# Side-chain swaps in a minibinder for an AsnC/Lrp domain protein

The starting design is a 73-residue minibinder with three helices and one strand. Its target is a transcription regulator AsnC/Lrp ligand binding domain-containing protein from Nitrososphaerota.

Target sequence: MQFVFIQGVLKPNMHSAFVLMNAELGKENHIVDEIKKIANVKEVYPVYGVYDVLMIIESDSMELLRETITSKVRKLDGIKSTLTMIIVKDQ

Starting design: SLSRKTKRHILIIIKMAERIYEQAPGNMPAVLALLRLAAFLIENPAAGVEGIPDGEENRAEYDDVAEEVDALM

Modelled complex:
């Protein structure tokens, strides 16, 4: 068993996604602040460099996971692009 | 055992973590988050990754990392 405290260690019954983002200049903190308000977001970091923001989402519903990414995150003002990696299990 | 596609994704994730570490060395939480994802995929061979790129800028950077990884494989 792994501790939930180890931050982002994926639980067996959870669906997870990893989202890297590029932001418009000066919008990075705004994006981080807005992402923190979204349910199901477990971690968000400004990353500075090749990417600007990293977000980790967990949900017990794949449909909610996809909805969060497409309807809530991608529509935030200041996001230029995203790369989403959804973890699929038992494939 | 890990599929070739999953092995490729693991290596891409590790390379991305390396680039963040080199370019933003104070951002260890993001580096560690990427490494935890890679470790999860290694420990769960039935798992995989479905990538959904949105926007050409991230696609170009992803493709550059992937090309580097493909050269190692």
């Amino acid at each position: 068993m792994q501790f939930v405290f180890i931050q982002g260690v994926l639980k067996p019954n959870m669906h997870s996604a990893f989202v890297l983002m590029n932001a418009e200049l000066g919008k990075e903190n705004h994006i981080v602040d807005e992402i923190k308000k979204i349910a199901n977001v477990k971690e968000v970091y400004p990353v500075y460099g090749v990417y600007d923001v990293l977000m980790i989402i967990e949900s017990d519903s794949m449909e909610l996971l996809r909805e969060t990414i497409t309807s809530k995150v991608r529509k935030l003002d200041g996001i230029k692009s995203t790369l989403t990696m959804i973890i699929v299990k038992d494939q | 055992s890990l599929s070739r596609k999953t092995k490729r994704h693991i290596l891409i994730i590790i390379k991305m973590a390396e680039r963040i570490y080199e370019q933003a060395p104070g951002n260890m939480p993001a580096v560690l988050a990427l490494l935890r994802l890679a470790a999860f995929l290694i420990e769960n061979p039935a798992a995989g990754v479905e990538g959904i790129p949105d926007g050409e800028e991230n696609r170009a950077e992803y493709d550059d990392v992937a090309e580097e990884v493909d050269a190692l494989m």

The binder's strand pairs with a target strand, with binder G48, E50, I52 and D54 making backbone hydrogen bonds to target V88, I86, T84 and T82. The first two helices cover a largely hydrophobic surface that includes target F18, L20, V47, M85 and I87, while the third rests against target V50, Y51 and L83.

All structures and binding outcomes here are computed, and none has been measured. Each mutant is made from, and compared with, the working design, meaning the best design so far.

## 1. D54K

Problem: Which binds the target more strongly, the D54K mutant or the working design?

Solution: The working design is predicted to bind more strongly. Binder D54, on the strand, lies against target R74 and shares a backbone hydrogen bond with target T82. The mutant cannot be placed reliably, so its contacts are unknown, but a positive lysine may be repelled by that arginine. D54 stays.

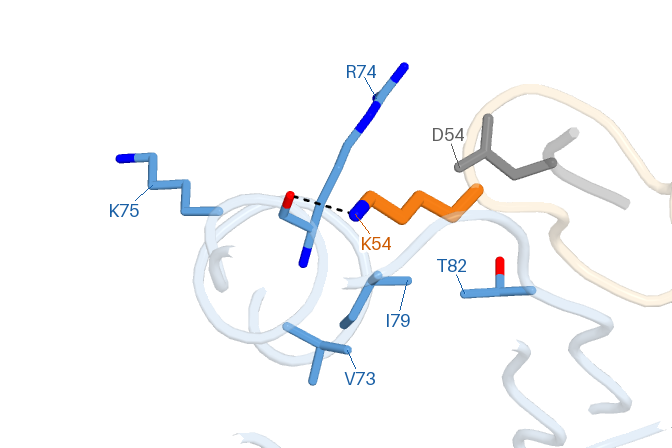
D54K near target R74, K75 and T82, with the old side chain gray, the new one orange and target residues blue. Throughout, dashed lines are the polar contacts of just the one model drawn; some don't hold up in repeat predictions, and the text doesn't count them.

## 2. I13W

Problem: Does the binder bind the target better with I13W?

Solution: No, predicted binding is worse. Binder I13, in the first helix, only grazes target M85. The mutant has no dependable bound structure, though one possibility is that the bulky indole ring lacks room here. The swap is dropped.

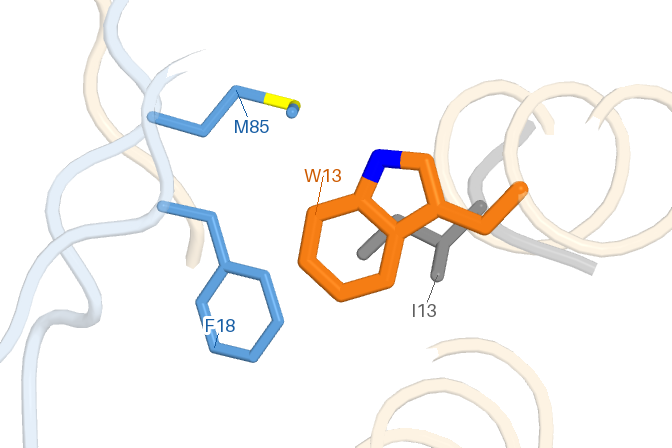
I13W with target F18 and M85.

## 3. A30Y

Problem: Would ordering A30Y give me a better binder than I have now?

Solution: No, expect a worse binder. Binder A30, in the second helix, sets its methyl group against target V47. With tyrosine, the binder's position on the target becomes uncertain, perhaps because the helix sits too close to admit a ring. A30 stays.

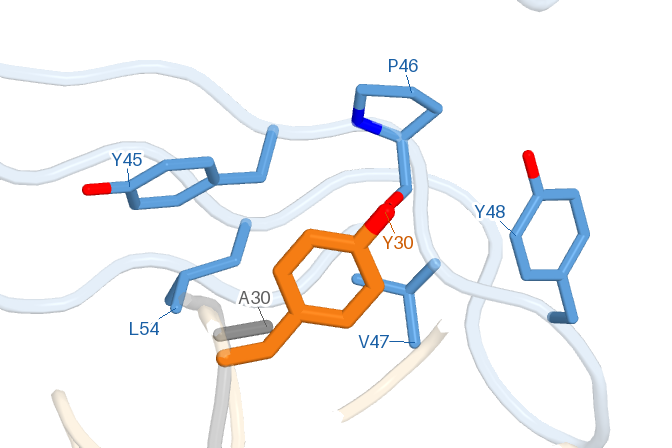
A30Y with target Y45, V47, Y48 and L54.

## 4. A30F

Problem: Is A30F predicted to be an improvement on the working design?

Solution: No, it is a predicted step backward. Replacing the alanine beside target V47 again leaves no trustworthy arrangement of the complex. Since phenylalanine lacks tyrosine's hydroxyl, their shared bulk is the likelier cause. The working design is unchanged.

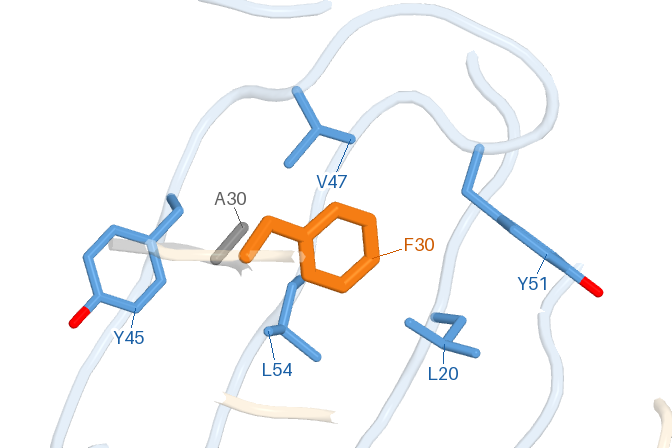
A30F with target L20, V47, Y51 and L54.

## 5. N27L

Problem: Does N27L reduce how well the binder holds onto the target?

Solution: No, the modelled hold is essentially unaffected. Binder N27, in the second helix, touches target V47 and hydrogen-bonds to the backbone of target P46 and V47. Leucine cannot make those bonds and instead nestles against target P46, V47 and Y48. Elsewhere, binder R36 reaches target F3, and binder A30 leaves target V47. Added packing may offset the lost bonds. N27 stays.

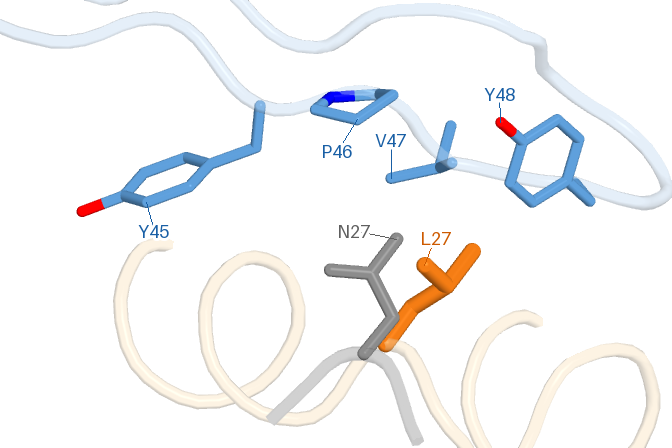
N27L with target P46, V47 and Y48.

## 6. M16I

Problem: Compared with the working design, does the M16I version have improved binding?

Solution: Yes, predicted binding improves greatly. Binder M16, in the first helix, presses against target L20, L83 and M85, whereas isoleucine only brushes the first two. Nearby, binder H9 and I12 now meet target M85, and binder I13 meets target F18. Binder A30, A46 and V49 lose their contacts with target V47, D90 and M85, respectively.

Because isoleucine itself touches so little, the gain may come from removing a long methionine that hinders the helix's fit. M16I is carried forward.

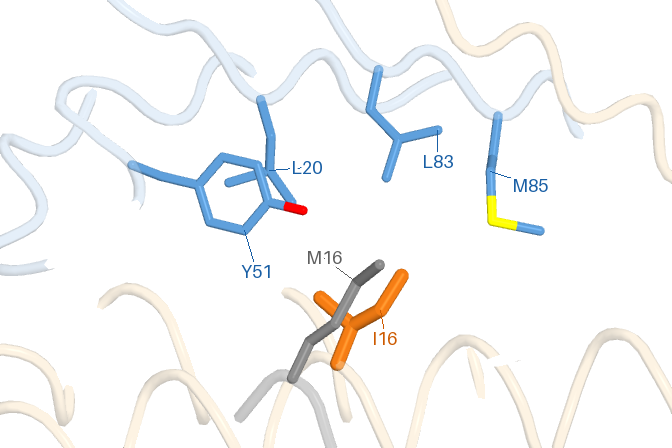
M16I with target L20, L83 and M85.

## 7. I20W

Problem: Rank I20W against the working design: which binds more strongly?

Solution: Neither, as they look equivalent in the prediction. Binder I20, in the first helix, contacts target L20 and Y51, and tryptophan extends this to target V47 and L54. Binder A46, V49 and E61 pick up contacts, while binder H9, I12 and I13 lose theirs. The ring seems to fit without bringing a net benefit, so I20 stays.

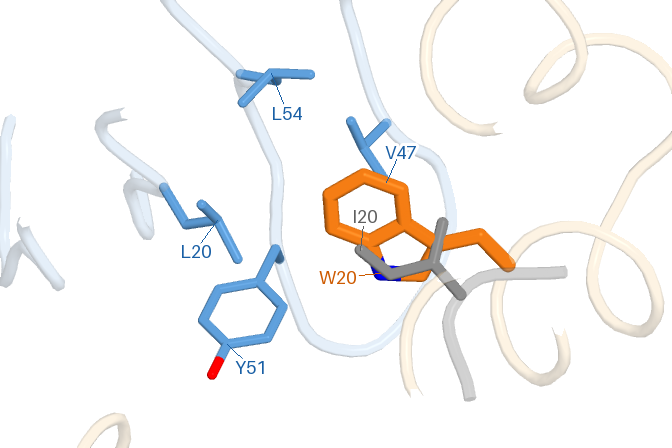
I20W with target L20, V47, Y51 and L54.

## 8. E50Y

Problem: Does the binder bind the target better with E50Y?

Solution: No, computed binding is about the same. Binder E50, on the strand, forms a salt bridge with target R66 and a backbone hydrogen bond with target I86. Tyrosine keeps the backbone bond and trades the salt bridge for packing against target I86 and V88. The charge pair appears dispensable, but the swap is not adopted.

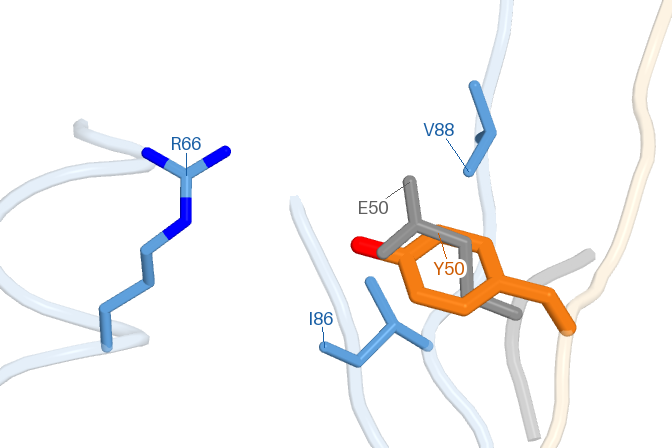
E50Y with target R66, I86 and V88.

## 9. E50N

Problem: Would ordering E50N give me a better binder?

Solution: No, expect an equivalent one. Asparagine also gives up the salt bridge to target R66, retaining only the backbone bond to target I86. That bond, common to all three residues tried, is probably what matters here. Binder V49 and E61 gain contacts and binder H9, I12 and I13 lose theirs, with no evident net effect. E50 stays.

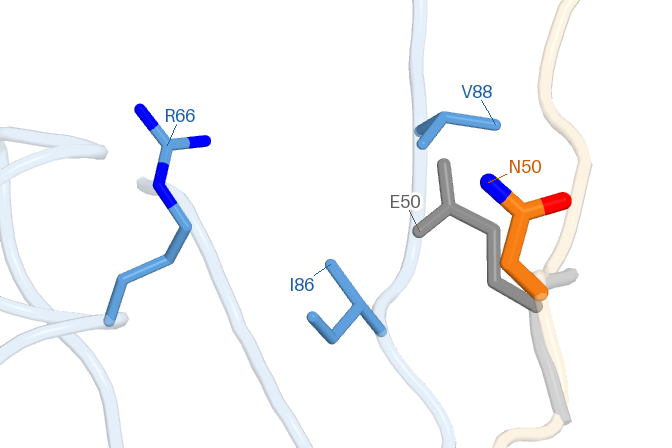
E50N with target R66, I86 and V88.

## 10. A47E

Problem: Is the A47E mutant predicted to improve on the working design?

Solution: Yes, it is a predicted improvement. Binder A47, at the start of the strand, scarcely reaches target I87, V88 and D90. Glutamate lies along target K89 and forms a salt bridge with it. Binder S3, T6 and the A46 backbone also gain hydrogen bonds to target D90, while the contacts of binder H9, I12 and I13 disappear. A longer side chain that reaches the target may help secure this end of the strand. A47E is carried forward.

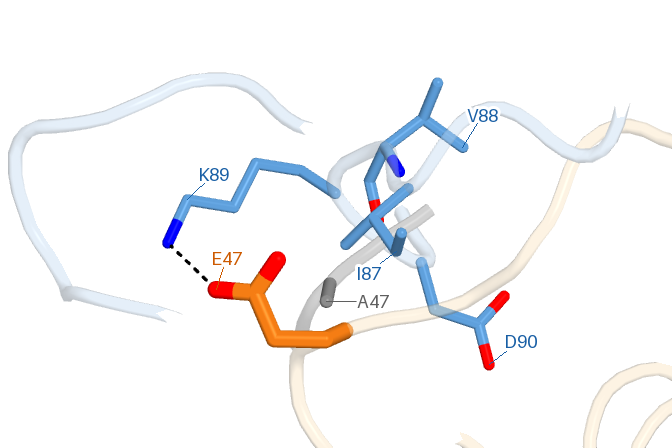
A47E with target I87, K89 and D90.

## 11. A46G/E47K

Problem: Does A46G/E47K loosen the binder's hold on the target?

Solution: No, the predicted hold becomes firmer. In the loop before the strand, binder G46 keeps alanine's backbone bond to target D90. Binder K47 gives up glutamate's salt bridge to target K89 and leans on target I87 instead, and binder I20 gains contact with target L20.

A negative charge at binder position 47 is evidently not essential. Lysine's long hydrocarbon stem or glycine's backbone freedom could be helping, but neither swap is tested alone. Both are carried forward.

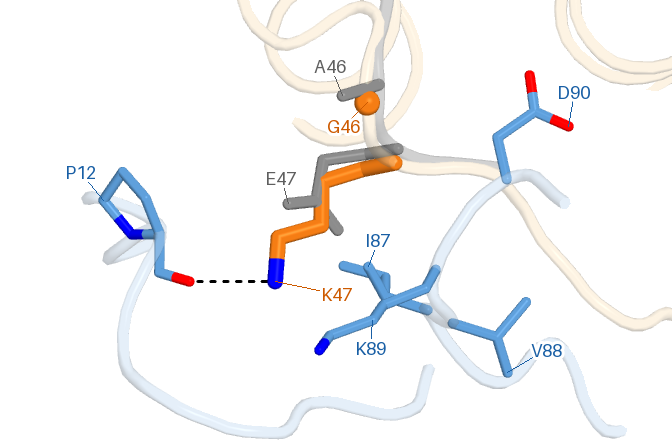
A46G/E47K with target P12, I87, K89 and D90.

## 12. G51I

Problem: Compared with the working design, does G51I improve binding?

Solution: Yes, modelled binding improves. Binder G51, in the middle of the strand, has only a glancing contact with target T84. Isoleucine settles against target L83 and M85, and binder L34 also gains contact with target M85. A beta-branched hydrophobic residue plausibly helps in two ways, by covering nonpolar surface and by favoring strand geometry more than glycine does. G51I is carried forward.

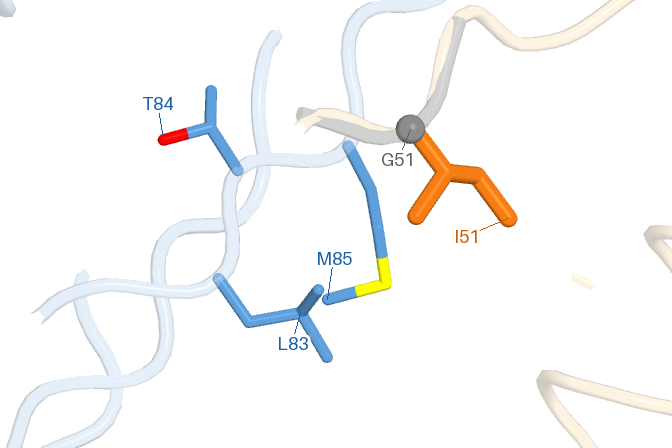
G51I with target L83, T84 and M85.

## 13. F40W

Problem: Which binds more strongly, the F40W mutant or the working design?

Solution: Neither is predicted to be stronger. Binder F40, in the second helix, sits against target L10, P12 and I87. Tryptophan loses target P12, keeps the other two and adds a hydrogen bond to the backbone of target L10. Meanwhile, binder K47 loses its hydrogen bond to the backbone of target P12 and its contact with target I87. The gains and losses may cancel. F40 stays.

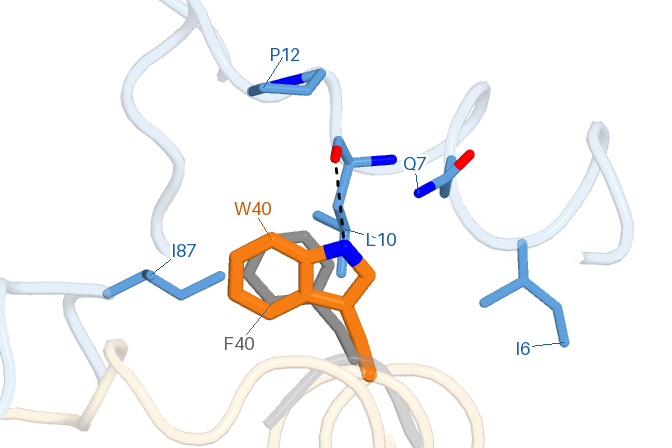
F40W with target L10, P12 and I87.

## 14. N58I

Problem: Does the binder bind the target better with N58I?

Solution: No, predicted binding is about the same. Binder N58, in the third helix, hydrogen-bonds to target S81 and the backbone of target T82. Isoleucine replaces these bonds with broad contact across target M21, N22, Y51, S81, T82 and L83, while binder L34 parts from target M85. Much of this patch is polar, which may limit the reward for a hydrophobic side chain. N58 stays.

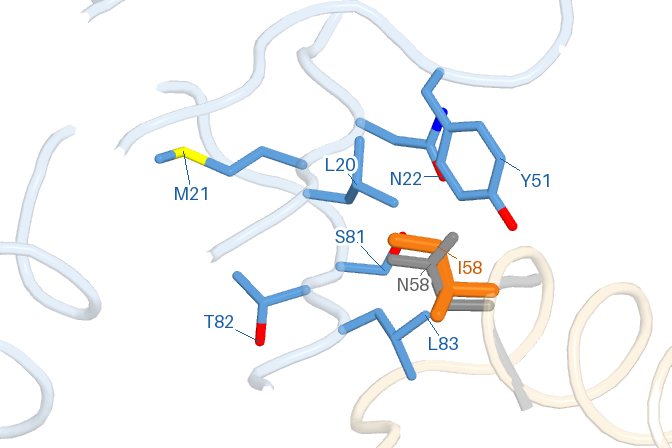
N58I with target N22, Y51, S81, T82 and L83.

## 15. I16T/Y21F

Problem: Would ordering I16T/Y21F give me a better binder than I have now?

Solution: No, the prediction is an equivalent binder. Both swaps lie in the first helix. Binder I16 skims target L20 and L83, and threonine just as lightly skims target L20 and Y51. Binder position 21 has no consistent target contact with either ring. Binder A33 and L34 lose contact with target Y45 and L54, respectively. Neither swapped side chain seems to contribute much directly, although their separate effects are unknown. The pair is not adopted.

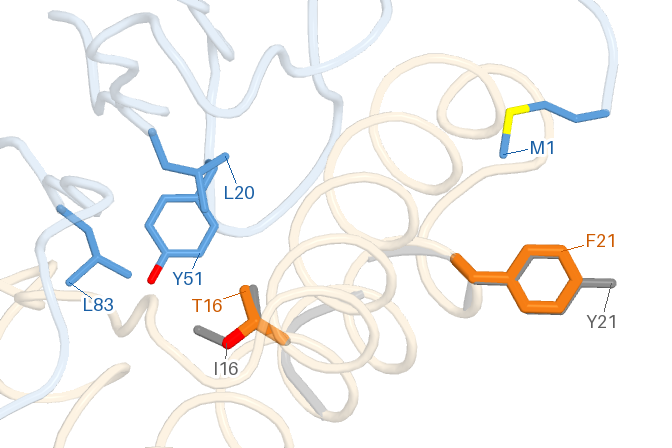
I16T/Y21F with target L20, Y51 and L83.

## 16. I16A

Problem: Is I16A predicted to be an improvement on the working design?

Solution: No, the two are predicted to be roughly equal. Alanine gives up isoleucine's faint contacts with target L20 and L83 and makes no lasting ones of its own. This supports the inference that M16I helps by removing methionine, although other positions have changed since that comparison. I16 stays.

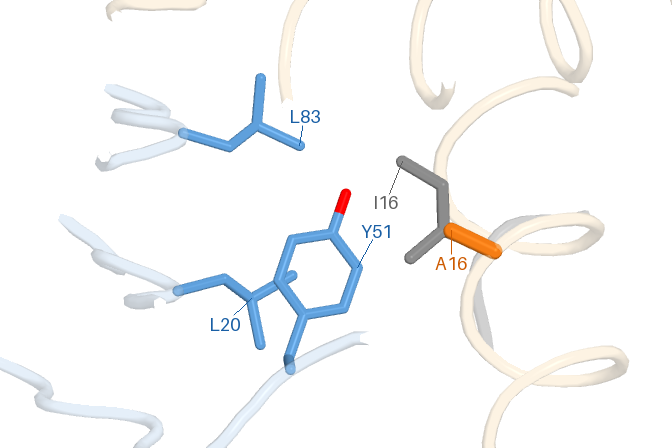
I16A with target L20, Y51 and L83.

## The best design and what the target wants

The best design overall is mutant 12, which carries M16I/A46G/A47K/G51I relative to the start. It is predicted to bind far better than the starting design, and its interface is modelled with confidence.

Final design: SLSRKTKRHILIIIKIAERIYEQAPGNMPAVLALLRLAAFLIENPGKGVEIIPDGEENRAEYDDVAEEVDALM

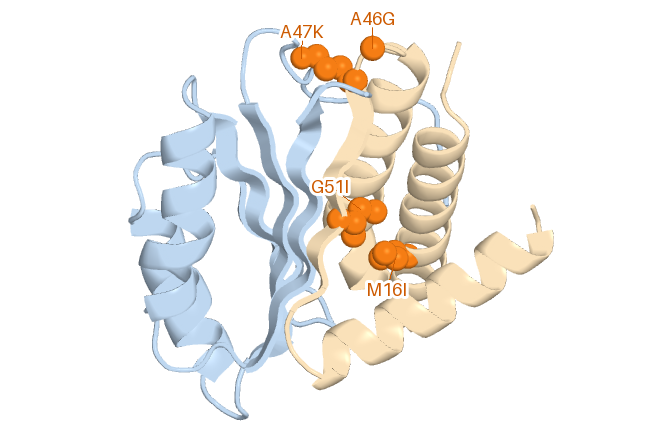
The whole final complex, with the target pale blue, the binder pale orange and side chains that differ from the start as orange spheres.

The predictions favor a binder that pairs backbone to backbone along target T82 to D90, using binder positions 46, 48, 50, 52 and 54. Along this stretch, they favor a branched hydrophobic residue at binder position 51, against target L83 and M85. They also favor a long side chain at binder position 47, with lysine next to G46 the best combination tried.

The helices supply most of the remaining modelled interface. Hydrophobic binder I20, L34, L37 and F40 cover target L10, F18, L20, L54, M85 and I87. Around them, binder S3 and T6 hydrogen-bond to target D90, binder Q23 bonds to the backbone of target V50, and binder R36 pairs with target E43. Of these binder positions, only 20 and 40 are tested, and both accept tryptophan without benefit. Binder positions 27, 50 and 58 tolerate trading polar side-chain bonds for packing, also with no predicted gain.

At binder position 16, the predictions favor something shorter than methionine, with isoleucine and alanine about equal. They argue against tryptophan at binder position 13, aromatic rings in place of binder A30, and lysine at binder position 54 beside target R74.